Mutating a minibinder against a bacterial VOC family protein

An asparagine on the face of a helix marked the site examined here, with an alanine, a threonine and a leucine nearby and acidic side chains along the helix and in the neighbouring loops. The target was a bacterial VOC family protein, possibly a single domain of it, and the design was a helical minibinder of 75 residues. All structures and binding effects described here were predicted by computation, and none was measured.

Target sequence: MHPSIDQQITFFYTQDGPKTWAFYEQVLELPLVLDQGGCRIYRVAGDAYVGFCERAGPRPTEGALFTIVTDEVDAWAENLKTLNVELTQQPQHNAEYKIYHFFAKDPNGYLIEFQKFDDPEWNRHT

Starting binder: QELTPRQRRLLRRQVRVQEYYARLAAKLKANPGSKILKKLVEFNKKRMIKVFAELMEEAEESGNPNFIAQAKALQ

Folding the sequences together gives this model.
Amino acid sequence: MHPSIDQQITFFYTQDGPKTWAFYEQVLELPLVLDQGGCRIYRVAGDAYVGFCERAGPRPTEGALFTIVTDEVDAWAENLKTLNVELTQQPQHNAEYKIYHFFAKDPNGYLIEFQKFDDPEWNRHT
Amino acid sequence: QELTPRQRRLLRRQVRVQEYYARLAAKLKANPGSKILKKLVEFNKKRMIKVFAELMEEAEESGNPNFIAQAKALQ
Repeated sequence: MHPSIDQQITFFYTQDGPKTWAFYEQVLELPLVLDQGGCRIYRVAGDAYVGFCERAGPRPTEGALFTIVTDEVDAWAENLKTLNVELTQQPQHNAEYKIYHFFAKDPNGYLIEFQKFDDPEWNRHT
Repeated sequence: QELTPRQRRLLRRQVRVQEYYARLAAKLKANPGSKILKKLVEFNKKRMIKVFAELMEEAEESGNPNFIAQAKALQ
């Protein structure tokens, strides 16, 4: 048992706010829900959000994987390729994890995964 | 005649695919010379048709009149 949780936000840092914000607003077309000047927050789905905050200096992009779960993996891949976004992995099955997915990179080098689950254990969660 | 979680997800998928296609089609109407929008519309029209065929197959196999009726309403 824990106290209630109302929403979840994941924040990433960027050295180029304008370029990053344009990518999430214009390429991914995620709704901008709050502009804090140096940070912008977007709705991903339901009560899940992602934010990008401008910060100078080097930042690691390894070790974090931003995963978007969708039934429309092929449509997302085609849309992003049509908009000249580089896919670092084409859509493919991974039998070990029972998923169908691909990867792209955002302007910062953060890895974005688009995936659907083939696993019945997950699909019961809707 | 309650819908299962899977049946609800399939109906939502159809609605979302149709809405995206409609938005793309509207953008193309406003910019009919766009080769990018033509490609997106063509791909997503095929996707919409395929998703609907899958939905109807699942609905017919289910035997659930409520599911069948809701699926047909999305045609």

Each trial mutated the best binder so far, called the template, and was compared with it. The first template was the starting binder, which could not be placed on the target with confidence.

Trial 1 made R13M in the binder's first helix, where the arginine had no assignable partner. Introducing it left the predicted affinity about the same, and it was not kept. The binder still lacked a reliable placement, so there were no contacts to interpret.

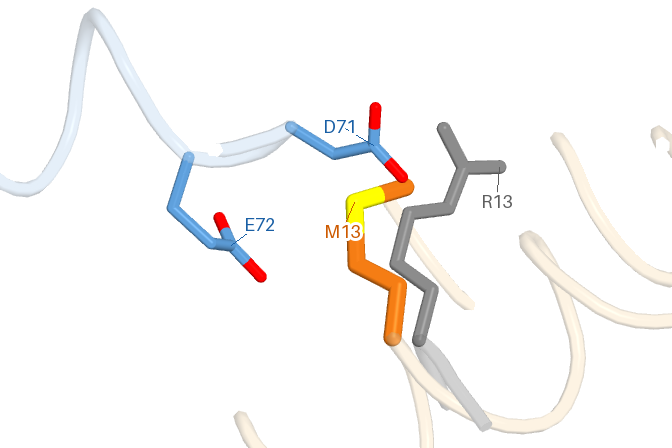
R13M near target D71 and E72, with the old side chain in gray, the new one in orange and target residues in blue. Throughout, dashed lines are the polar contacts of just the one model drawn; the text goes by what most predictions agree on, which may be fewer bonds.

Trial 2 made K38Q/F43N/R47Y in the second helix, again at positions with no defined contacts. With these mutations applied, predicted binding went up sharply, and the variant became the template. The binder now took a definite position, with Y47 resting on target A75, N43 grazing target E78 and T82, and Q38 making no lasting contact. An alanine leaves room for an aromatic ring to lie against a helix, which may have suited the tyrosine, but the gain could not be assigned to any one mutation.

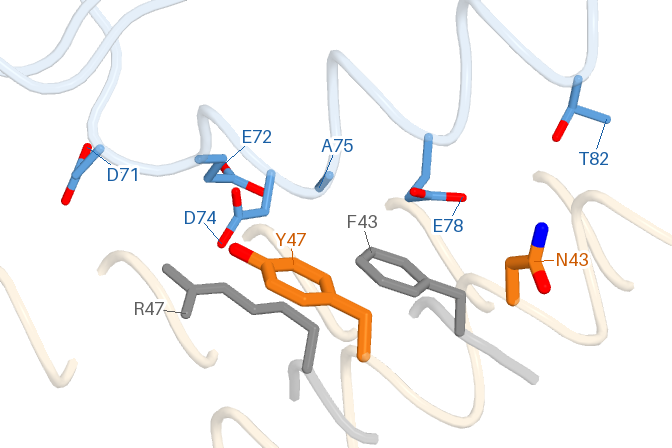
R47Y and F43N with target D71, E72, D74, A75, E78 and T82.

Trial 3 made V15I/Y47R/E54K. Binder Y47 had lain against target A75, while V15 and E54 had no regular partners. Carrying these mutations, the binder was predicted to attach far less firmly, and they were dropped. Its placement became uncertain again. Losing the ring was the likeliest cause, since only that position had touched the target, though the other mutations may have contributed.

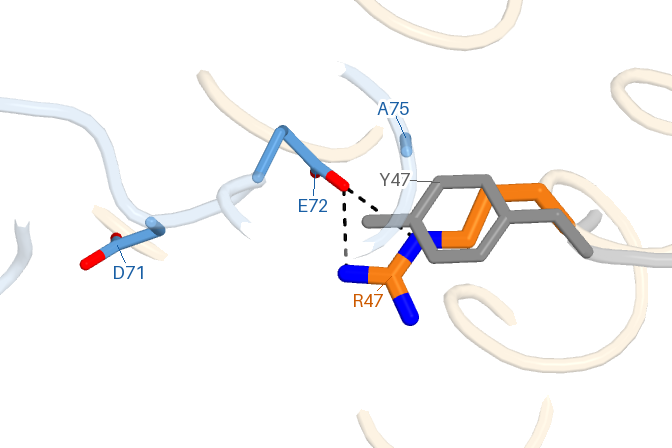
Y47R with target D71, E72 and A75.

Trial 4 made R9H in the first helix, replacing an arginine that brushed target N123 and T126. Introducing it kept the modelled affinity about level, and the template stood. H9 leaned on target D71 and hydrogen-bonded to it, binder R13 gained a salt bridge to the same aspartate, and binder Y47 gained a hydrogen bond to target E72. The contacts did not explain why these additions brought no benefit.

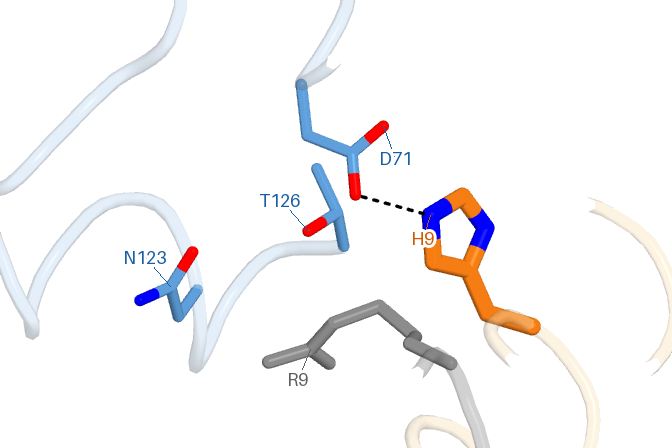
R9H with target D71, N123 and T126.

Trial 5 made E42K, reversing a charge on the second helix that had no steady partner on the target. Predicted binding stayed essentially flat, and the mutation was left out. The lysine found no partner either, suggesting that positive charge did little for this acidic site when placed out of its reach.

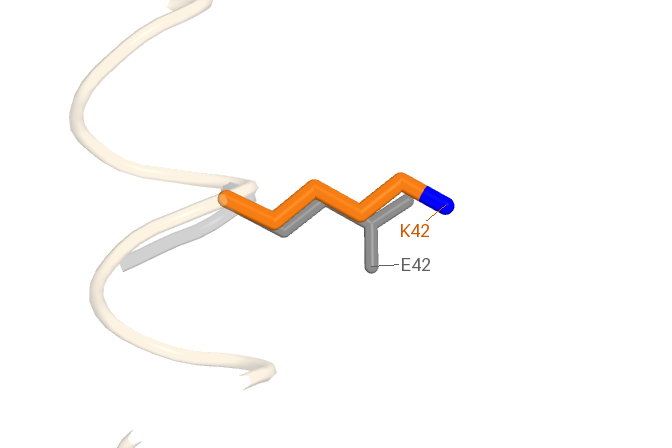
E42K, with no target residue near enough to draw.

Trial 6 made N44L in the second helix, where the asparagine had hydrogen-bonded to target N79. Carrying it, the binder was expected to hold much less firmly, so N44 stayed. No dependable binding arrangement remained. Leucine is close to asparagine in size but its side chain cannot hydrogen-bond, so it probably left the target's amide unsatisfied against a greasy surface.

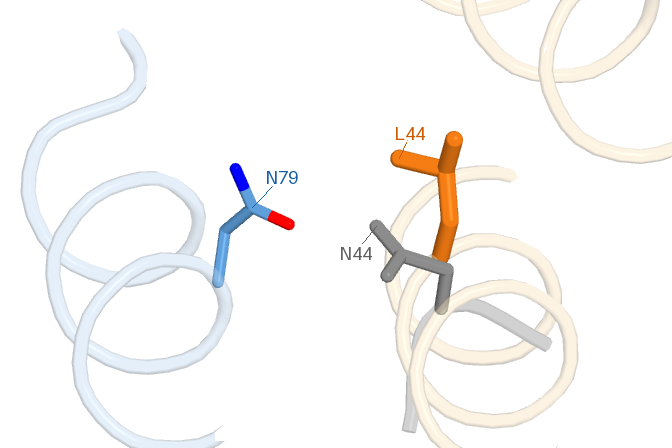
N44L with target N79.

Trial 7 made R9L/R13F/I36V. Binder R13 had rested on target E72, while R9 lightly touched target N123 and T126, and I36 skimmed target T82 and L83. Introducing the set greatly lowered the predicted affinity, and it was discarded. The variant could not be positioned reliably. Trading arginines for hydrophobic residues beside an acidic loop plausibly removed useful attraction, although the mutations were not separated.

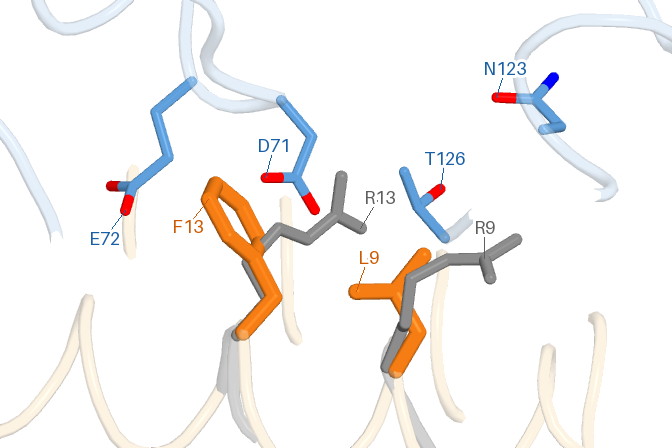
R13F and R9L laid onto the template's pose, with target D71, E72, N123 and T126.

Trial 8 made R9H/R16E/L40K. Binder R9 had grazed target N123 and T126, R16 had formed a salt bridge with target E72, and L40 had sat against target N79 and T82. With these applied, computed binding fell steeply, and the template was unchanged. The interface was no longer well defined. Because R9H alone had been neutral, suspicion fell on R16E, which would set acid against acid, and L40K, which put a charge at a packing position.

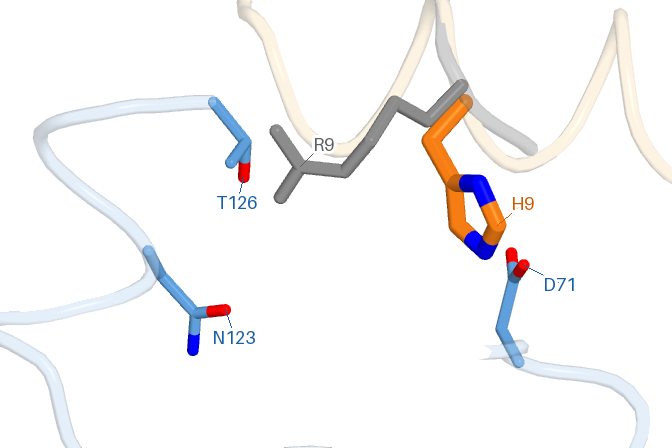
R9H laid onto the template's pose, with target D71, N123 and T126.

Trial 9 made Y20R in the first helix, replacing a tyrosine hydrogen-bonded to target N79. The binder carrying it was predicted to attach far less firmly, and Y20 was retained. R20 formed a salt bridge with target E29, while binder K27 lost its own bridge to that glutamate and binder N44 lost its hydrogen bond to target N79. Binder L40 gained packing against target L83, and binder N43 and Y47 gained hydrogen bonds to target T82 and E72, respectively. These apparently could not compensate for the lost bonding to the target's asparagine.

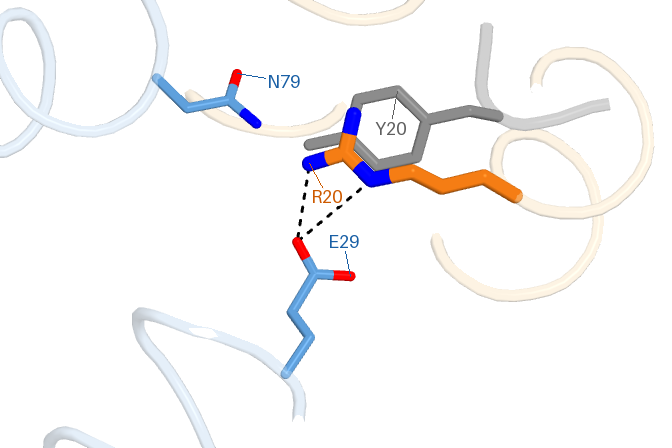
Y20R with target E29 and N79.

Trial 10 made R13K/L40A/K50L. Binder R13 had pressed on target E72 and L40 on target N79 and T82, while K50 just reached target D74. Introducing them cut the modelled affinity severely, and none was kept. The binder had no trustworthy placement. Alanine may have left a gap where leucine had packed, but the shorter side chain at 13 and the lost charge at 50 were also possible causes.

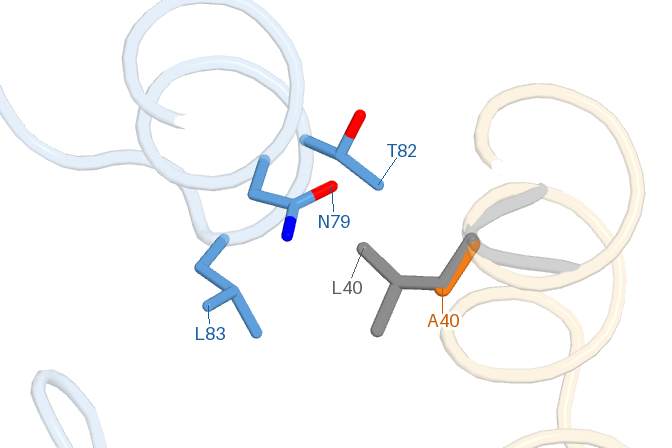
L40A laid onto the template's pose, with target N79, T82 and L83.

Trial 11 made R16Y/Y20W/N44Y. Binder R16 had paired with target E72, and Y20 and N44 had hydrogen-bonded to target N79. Once they were applied, predicted binding dropped a long way, and the template stood. No clear interface emerged. The larger rings may have crowded the target's asparagine just as the arginine's salt bridge was removed.

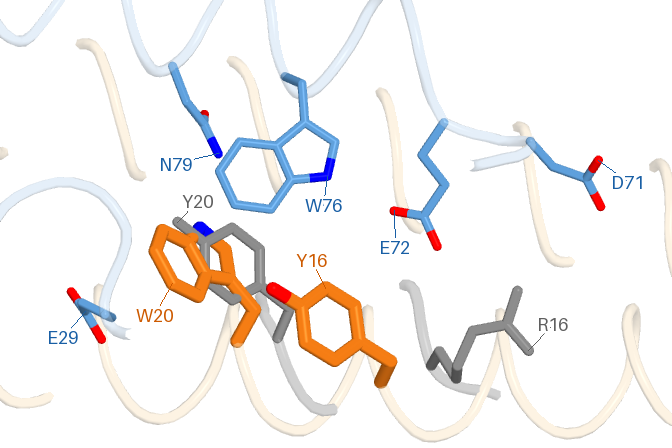
R16Y and Y20W with target E29, D71, E72, W76 and N79.

Trial 12 made Q14M at a first-helix position with no lasting target contact. Carrying it, the binder was predicted to attach far more firmly, and it became the template. M14 had no steady partner either, but binder R9 gained a salt bridge to target D71, and binder R13 now lay against that aspartate and bridged to target E72. Methionine may have steadied the helix or its packing within the binder, though the contacts did not establish a mechanism.

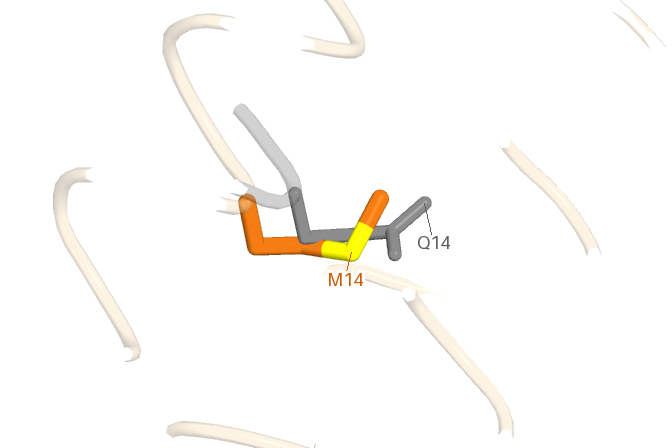
Q14M, with no target residue near enough to draw.

Trial 13 made R9H on this template, in which the arginine formed a salt bridge with target D71. Introducing it raised the predicted affinity, and it was carried forward. H9 hydrogen-bonded to the same aspartate. Histidine has less flexibility to lose than arginine, which may have paid off once the helix was well seated. The same mutation had been neutral before Q14M, so its value appeared to depend on the background.

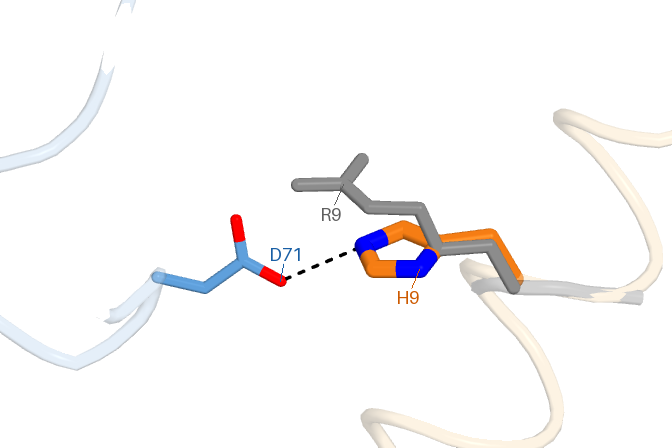
R9H with target D71.

Trial 14 made R13Y, replacing an arginine that lay against target D71 and E72 and formed a salt bridge with the latter. With it applied, modelled binding went down sharply, and R13 stayed. The binder's position became uncertain. Tyrosine offers bulk and a hydroxyl but no positive charge, which these adjacent acids probably favored.

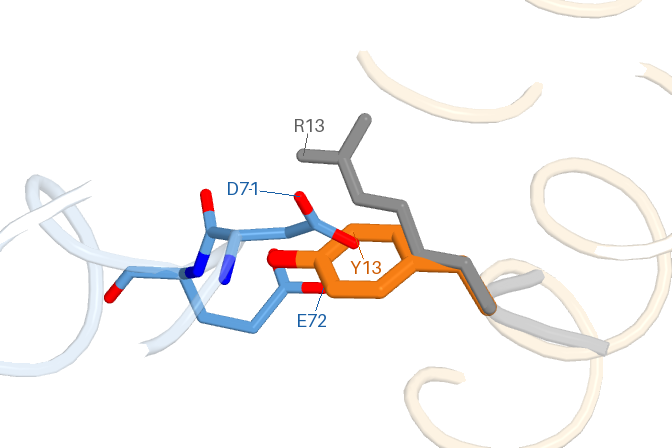
R13Y laid onto the template's pose, with target D71 and E72.

Trial 15 made K27H/L40N/Y47V. Binder K27 had bridged to target E29, L40 had covered target N79 and T82, and Y47 had rested on target E72 and A75, hydrogen-bonding to the glutamate. Carrying these mutations, the binder was expected to hold far less firmly, and they were dropped. It could no longer be placed with confidence. Charge, hydrophobic packing and a ring were removed together, so the loss may have been shared.

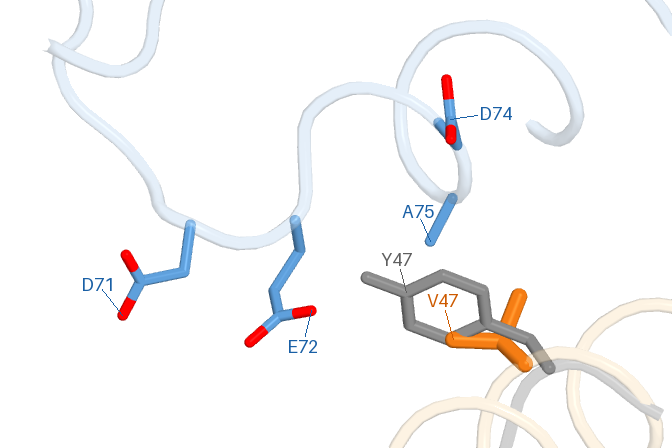
Y47V laid onto the template's pose, with target D71, E72, D74 and A75.

Trial 16 made N43E in the second helix, where the asparagine sat against target E78. Introducing it greatly lowered the computed affinity, and N43 was retained. The variant had no reliable interface, most likely because the new carboxylate and the target's glutamate repelled each other.

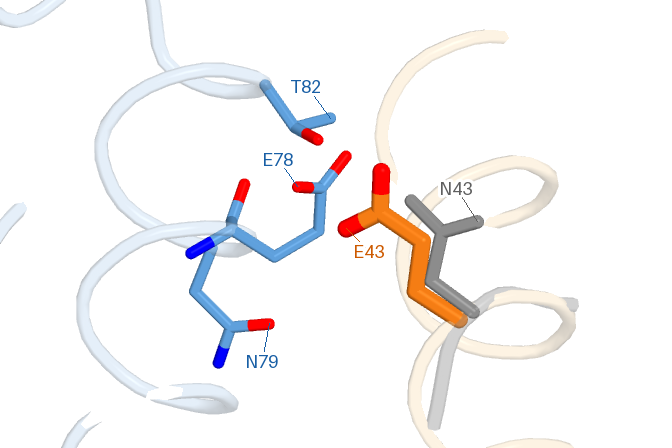
N43E laid onto the template's pose, with target E78, N79 and T82.

Trial 17 made Y20E/K27D/K39R. Binder Y20 had hydrogen-bonded to target N79, K27 had paired with target E29, and K39 had leaned on target T82. With these applied, predicted binding fell heavily, and the template stood. No convincing placement was found. Repulsion between the new acids and target E29 seemed a likelier cause than the conservative K39R, though neither was tested separately.

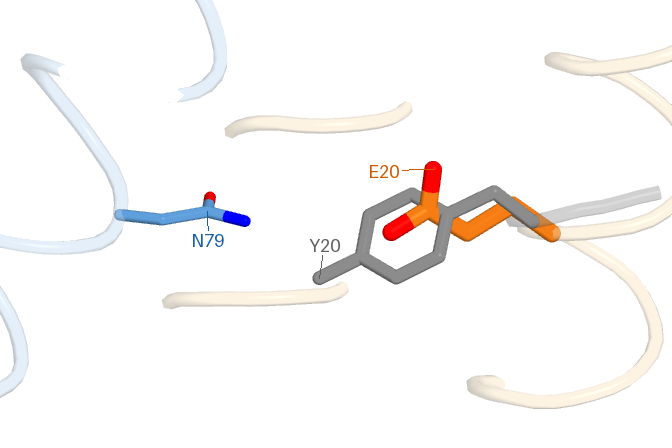
Y20E laid onto the template's pose, with target N79.

Trial 18 made R13K at the arginine that spanned target D71 and E72 and bridged to the glutamate. Carrying it, the binder was predicted to attach much less firmly, and it was not adopted. K13 touched only target D71, forming its salt bridge there, and binder K50 lost its bridge to target D74. Charge alone thus seemed insufficient, perhaps because arginine's longer reach and broad head let it engage both acids.

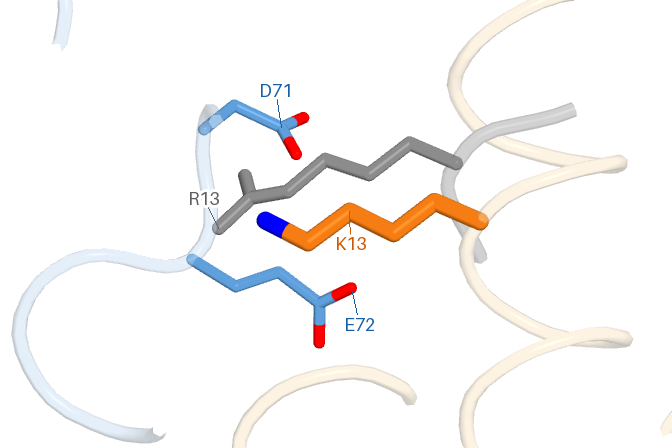
R13K with target D71 and E72.

Trial 19 made H9G, replacing the histidine hydrogen-bonded to target D71. With it applied, predicted binding went down steeply, and H9 stayed. Glycine made no lasting contact, binder R13 and K50 lost their salt bridges to target E72 and D74, and binder N43 no longer packed against target E78. Glycine tends to loosen helices, which may explain why the losses spread so far.

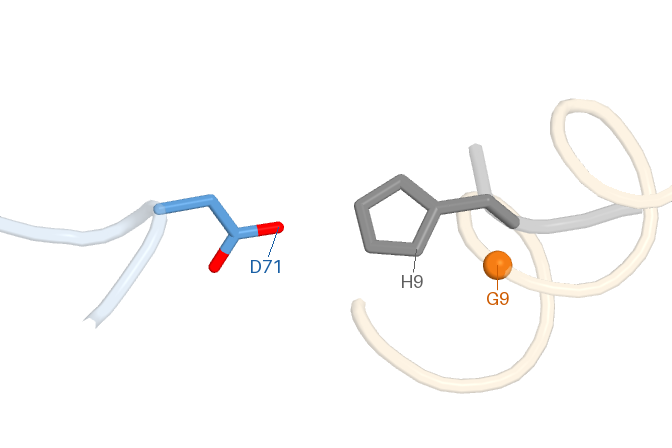
H9G with target D71.

The best design overall came from trial 13 and carried R9H/Q14M/K38Q/F43N/R47Y. It was predicted to bind far better than the starting binder, with a confidently modelled interface.

Final binder: QELTPRQRHLLRRMVRVQEYYARLAAKLKANPGSKILQKLVENNKKYMIKVFAELMEEAEESGNPNFIAQAKALQ

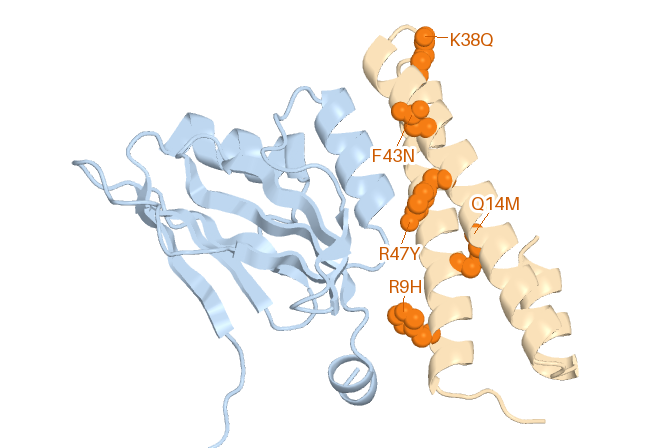
The final complex, with the target in pale blue, the binder in pale orange and side chains that differ from the start as orange spheres.

The predictions favored a binder that hydrogen-bonded to target N79 through Y20 and N44, with binder L40 packed beside them and binder K39 against target T82. At the target's D71 and E72 loop they favored histidine at binder position 9 and specifically arginine at 13, helped indirectly by methionine at 14. Binder Y47 supplied a ring against target A75 and a hydrogen bond to target E72, neutral N43 faced target E78, and binder K27 and K50 paired with target E29 and D74. Single mutations supported the choices at 9, 13, 14, 20, 43 and 44, while the others rested on contacts and combined mutations. The predictions argued against acids facing the target's acids, glycine at 9, lysine or tyrosine at 13, and any replacement that gave up hydrogen bonding to target N79.